The target is a saposin B-type domain-containing protein from Percomorphaceae.

Target sequence: MLTDAEAITFCTLCLFIIKKLESLLPKNMTEDAIKKVMGEVCNLMPEHYKDQCDDFINKYGVEIVEFLLSSAAPHTICTLLHLCLFNEQPVPGLSLLLYS

Starting binder: LKEDERELYRLLRNASDDLVFLVNMMIAPIMAAGDEGDEGVFKDLAAMKLSKNDRAALRHFARILRKASKRKKSPARSRKARRFAKRIERILAQ

The two are predicted to dock like this:
């Protein structure tokens, strides 16, 4: 199982990537349109996180395309991938850092 | 710290998405308390054009990290939290 630090990192990365995907997604969500956006999203990442974005898309991209084609709300995808807890939104892991 | 958490969340709602991401990417390196995993976040942060709202969120986050570092739950985490707070403050002074 992942350490707490690794879990926090994957959740944080997922939430940001999904938000950037959402900003690029067209009204007409065809498979081709989603795949095109998936190929562009990592260009929006801060410079020192582009490689991690590429790795994330390589690992989870197929599942993300499938969720979007099945009309899953983008804000739920990171929970559906089991990377984030349902209500862990603003700063994943902050409470754990402060109180543990 | 609970009120500090609520205030941080309020400030982050008004900050840019990139700033929120970089703040969030600081959590895991502090939790791990190792010597690695922090240069990229500060290089990207230093390169950003920070809005007023971004700066307010960062200032508050640095204050939270300093408060957390004084509670001595883990010396290694406390040192890293304090180091991160100082780096944030240095960026804000530019």
């Amino acid at each position: 199982m992942l350490t707490d630090a690794e879990a926090i990192t994957f959740c944080t990365l997922c939430l940001f990537i999904i938000k950037k995907l959402e900003s690029l997604l067209p009204k007409n969500m065809t498979e081709d349109a989603i795949k095109k956006v998936m190929g562009e999203v990592c260009n929006l990442m801060p410079e020192h996180y582009k490689d991690q974005c590429d790795d994330f898309i390589n690992k989870y991209g197929v599942e993300i395309v499938e969720f979007l084609l099945s009309s899953a709300a983008p804000h739920t995808i990171c929970t559906l991938l089991h990377l984030c807890l349902f209500n862990e939104q603003p700063v994943p892991g902050l409470s754990l850092l402060l109180y543990s | 710290l609970k009120e500090d958490e609520r205030e941080l969340y309020r400030l982050l709602r008004n900050a840019s998405d990139d700033l929120v991401f970089l703040v969030n990417m600081m959590i895991a390196p502090i939790m791990a308390a190792g010597d690695e995993g922090d240069e990229g976040v500060f290089k990207d942060l230093a390169a950003m054009k920070l809005s007023k709202n971004d700066r307010a969120a960062l200032r508050h986050f640095a204050r939270i990290l300093r408060k957390a570092s004084k509670r001595k739950k883990s010396p290694a985490r406390s040192r890293k939290a304090r180091r991160f707070a100082k780096r944030i403050e240095r960026i804000l002074a530019q």

All structures and binding effects described here were predicted by computation, not measured.

## Trial 1: V41H

Replacing V41 with histidine in the binder's third helix ranked worse. Histidine kept valine's contact with target Y49 and added a hydrogen bond to it, but binder K43 and D44 both lost interactions with target H48. That cost may have outweighed the new bond.

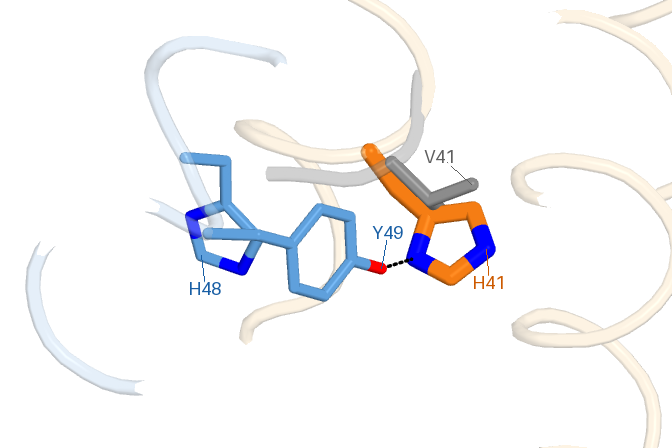
V41H beside target H48 and Y49, with the old side chain gray, the new one orange and target residues blue. Only one of the repeated predictions is pictured each time, with dashes for its possible hydrogen bonds; only those that persist from model to model count as bonds in the text.

## Trial 2: L1A and D17P

Together, L1A and D17P had a negative predicted effect. At the binder's N-terminus, alanine still reached target Y99 but no longer L98. In the second helix, proline gave up aspartate's salt bridge to target K19 and only grazed F16. Proline also tends to disrupt helices, though either replacement could be responsible.

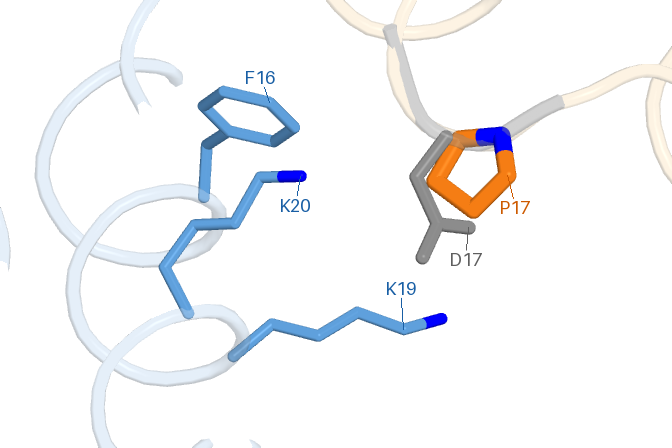
D17P with target F16, K19 and K20.

## Trial 3: E5D

The design carrying E5D ranked worse. From the first helix, glutamate had lain against target L94 and L98 while hydrogen-bonding to S95 and Y99. Aspartate retained only the bond to Y99. It has the same charge but is one carbon shorter, which suggests that reach matters here.

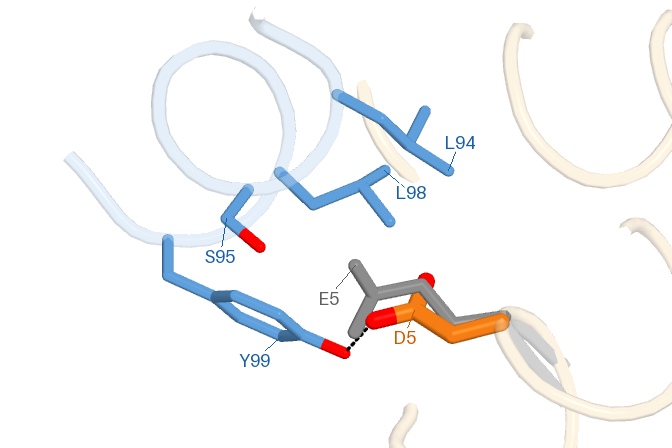
E5D with target L94, S95, L98 and Y99.

## Trial 4: E5G and K43A

The predicted effect of E5G with K43A was negative. Without a side chain, position 5 lost its hydrogen bonds and hardly met the target's leucines. In the third helix, alanine kept little of lysine's contact with target H48. Both replacements removed contact surface, so their costs cannot be separated.

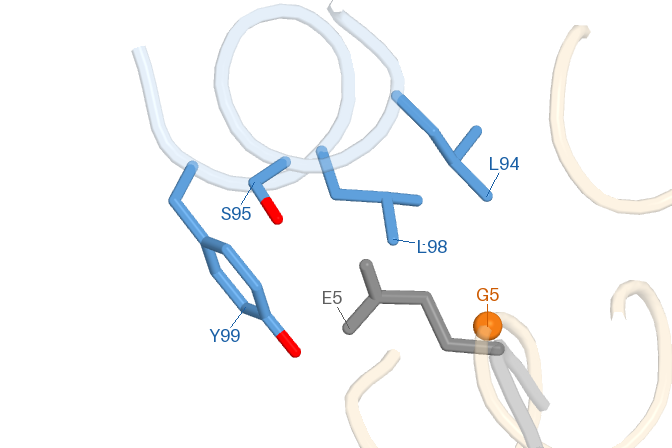
E5G with target L94, S95, L98 and Y99.

## Trial 5: E5H and K43R

Combining E5H and K43R ranked far worse. Histidine touched the same target residues as glutamate but without the hydrogen bonds, and arginine found no lasting partner despite retaining lysine's charge. Binder L22 also parted from target P46 and Y49, so the disturbance spread beyond the replaced positions.

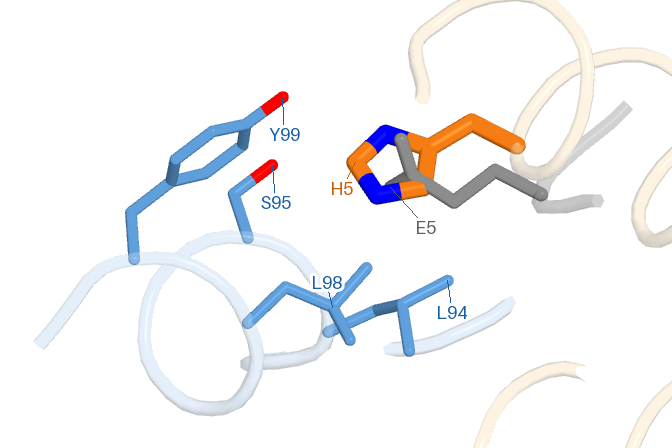
E5H with target L94, S95, L98 and Y99.

## Trial 6: F21I

On its own, F21I had a large negative predicted effect. From the second helix, phenylalanine had nestled among target T12, L13, F16, M45, P46 and Y49. Isoleucine reached only F16 and K19, and neighboring binder residues L22 and N24 lost contacts too. A smaller, branched side chain apparently cannot fill this mostly hydrophobic site as the flat ring does.

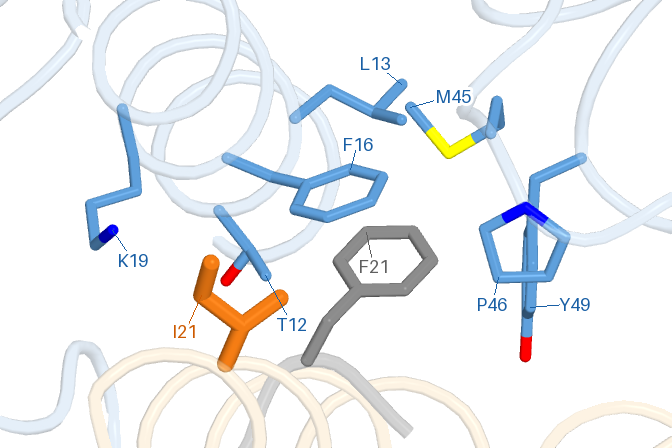
F21I with target T12, L13, F16, K19, M45, P46 and Y49.

## Trial 7: D18L and M25N

With D18L and M25N, both in the second helix, the design ranked far worse. Aspartate had formed a salt bridge with target K20, and methionine had rested against target T12 and Y49. Leucine lacks the charge and asparagine the nonpolar length, but the variant could not be placed reliably on the target, so its contacts are unknown.

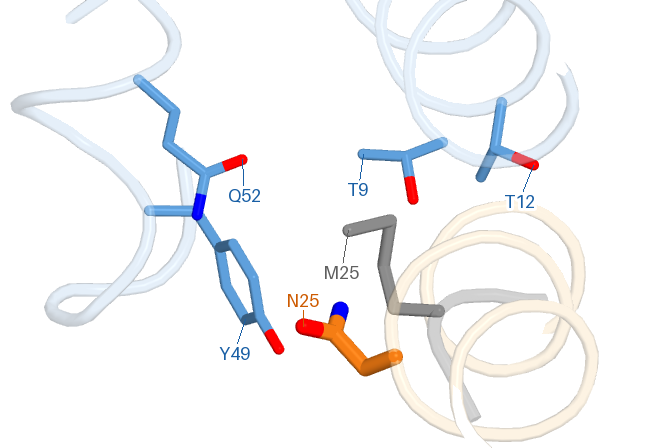
M25N laid onto the earlier design's pose, with target T9, T12, Y49 and Q52.

## Trial 8: R77H

R77H, in the fifth helix, ranked worse. Arginine had only brushed the target's terminal S100, and histidine made no persistent contact. Elsewhere, binder K72 gained hydrogen bonds to the backbone of target L97 and S100, while binder N24 lost its bond to the backbone of P90. The cost may therefore have been indirect.

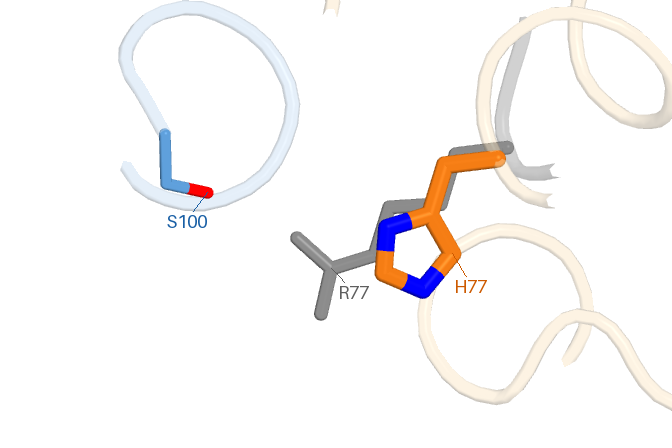
R77H with target S100.

## Trial 9: L65I

For L65I in the fourth helix, the predicted effect was strongly negative. Both side chains only skimmed target L97, so direct contact does not explain the result. New contacts appeared elsewhere, but binder L22 lost target P46, and binder I27 and A28 lost target I8. Isoleucine's branching near the backbone may have shifted the binder's helices.

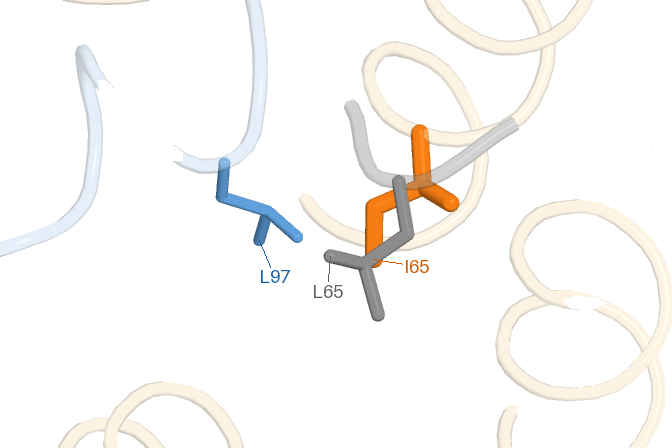
L65I with target L97.

## Trial 10: E5L and L22Q

The pairing of E5L and L22Q ranked worse. Leucine at position 5 preserved contact with target L94 and L98, but its side chain cannot hydrogen-bond to S95 or Y99. In the second helix, polar glutamine largely withdrew from the rings of target P46 and Y49. Either loss could have contributed.

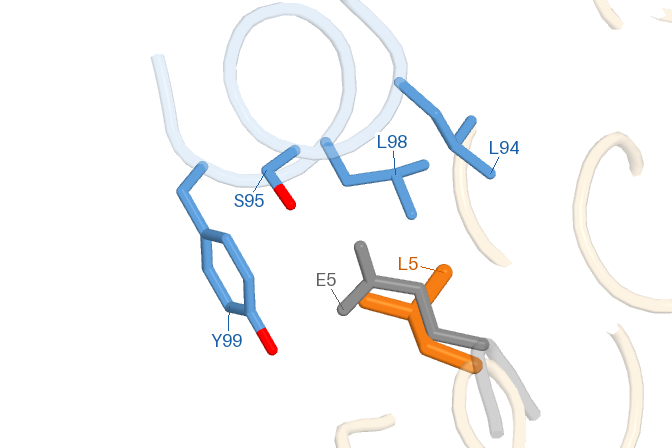
E5L with target L94, S95, L98 and Y99.

## Trial 11: M31Y

M31Y, in the second helix, ranked better and was carried forward. Methionine had contacted target I8, L96 and L97. Tyrosine gave up I8 but kept both leucines, and it also touched and hydrogen-bonded to target D4. A ring tipped with a hydroxyl seems to suit this border between nonpolar and polar surface.

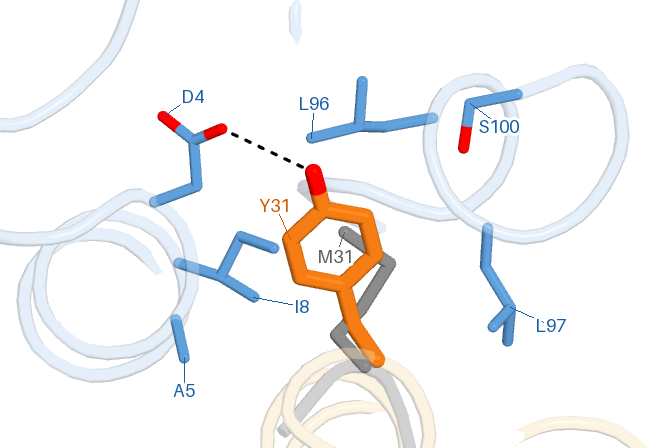
M31Y with target D4, A5, I8, L96, L97 and S100.

## Trial 12: R77K

Added to the M31Y design, R77K had a negative predicted effect. In that design arginine hydrogen-bonded to target S100, which the shorter lysine scarcely reached. Binder K72 again gained bonds to the target's backbone, while binder Y31 lost target L97. As with histidine, replacing this peripheral arginine seems to have unsettled contacts elsewhere.

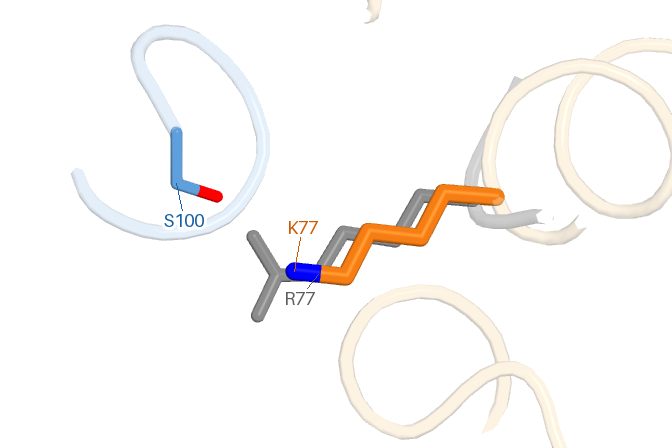
R77K with target S100.

## Trial 13: A68V

A68V, in the fourth helix, ranked about level with the best design so far and was not kept. Alanine had lightly touched target L98, and valine met L97 and L98 just as faintly. Binder R71 gained interactions with those leucines but lost target Y99, and binder I64 lost L98, so the changes may have canceled out.

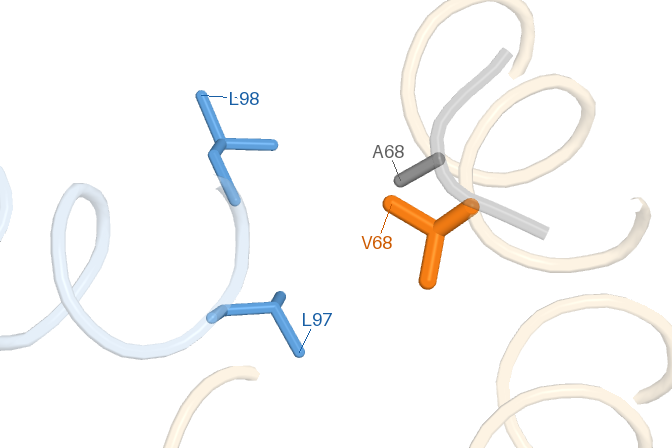
A68V with target L97 and L98.

## Trial 14: E5S and D17V

The variant with E5S and D17V ranked far worse. Serine, probably too short, lost the hydrogen bonds to target S95 and Y99 and most of the contact with L94. Valine lay against target F16 and K19 but could not replace aspartate's salt bridge. How the cost divides between them is unknown.

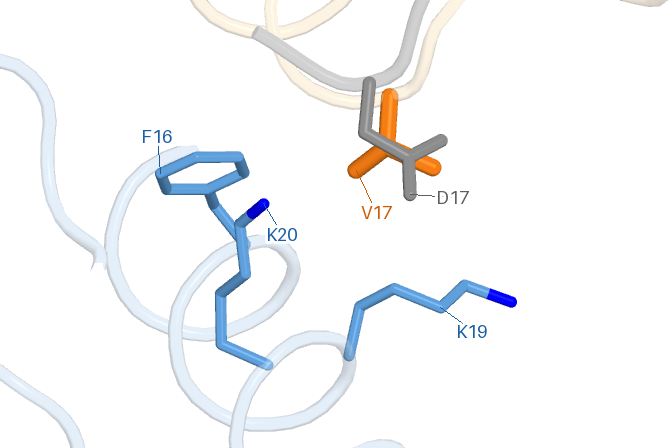
D17V with target F16, K19 and K20.

## Trial 15: D18E and P29H

Introducing D18E and P29H gave a positive predicted effect, and both joined M31Y in the best design so far. The longer glutamate kept the salt bridge to target K20 and also reached F16. Further along the second helix, proline had made no stable target contact, whereas histidine hydrogen-bonded to Y49. Removing proline may also have eased the helix, but neither replacement was tested alone.

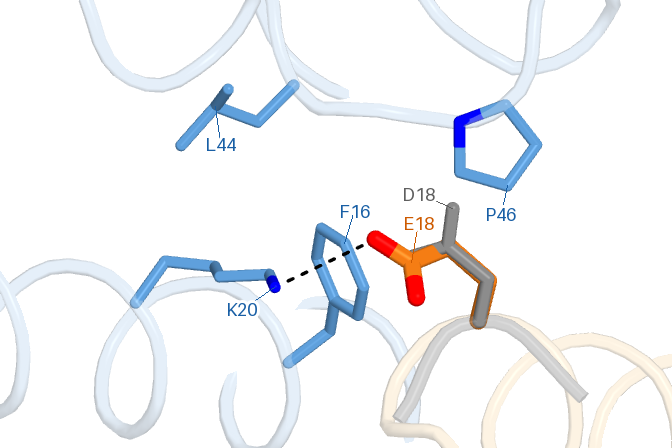
D18E with target F16, K20, L44 and P46.

## Trial 16: E5L and D44Q

E5L with D44Q ranked worse than the best design so far. Leucine again retained target L94 and L98 while forfeiting the hydrogen bond to Y99. In the third helix, glutamine kept target P46 and the bond to H48's backbone, but lost contact with E47 and the bond to H48's side chain. The lost polar interactions at either site may explain the result.

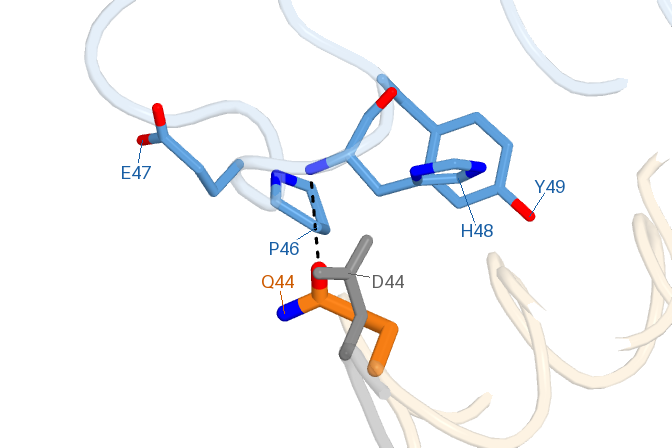
D44Q with target P46, E47, H48 and Y49.

## The resulting design

The best design overall carried D18E, P29H and M31Y. It ranked far better than the starting binder, and its interface was predicted with confidence.

Final binder: LKEDERELYRLLRNASDELVFLVNMMIAHIYAAGDEGDEGVFKDLAAMKLSKNDRAALRHFARILRKASKRKKSPARSRKARRFAKRIERILAQ

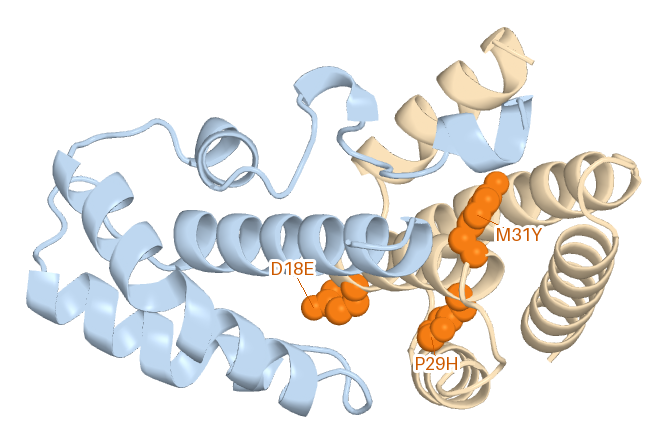
The final complex, with the target pale blue, the binder pale orange and side chains that differ from the start shown as orange spheres.

## What this target wants

The predictions favor an interface built around the binder's second helix. At its center, aromatic F21 fills the site lined by target L13, F16, M45, P46 and Y49, supported by nonpolar L22 and M25. Acidic side chains at binder positions 17 and 18 complement target K19 and K20. Tyrosine at 31 spans target D4, L96 and L97, while histidine at 29, tested only alongside D18E, offers a hydrogen bond to target Y49.

On the flanks, the predictions favor glutamate at binder position 5, long enough to lie along target L94 and L98 and polar enough to bond to Y99. Binder D44, with K43 beside it, engages the target's H48 loop, although both were replaced only in combinations.

The changes to avoid, on these predictions, are shrinking F21, shortening E5 and probably removing the acidic charges at 17, 18 and 44. Binder V41, L65 and R77 also look best left in place: a new hydrogen bond or a similar side chain did not guarantee a better ranking when contacts shifted elsewhere.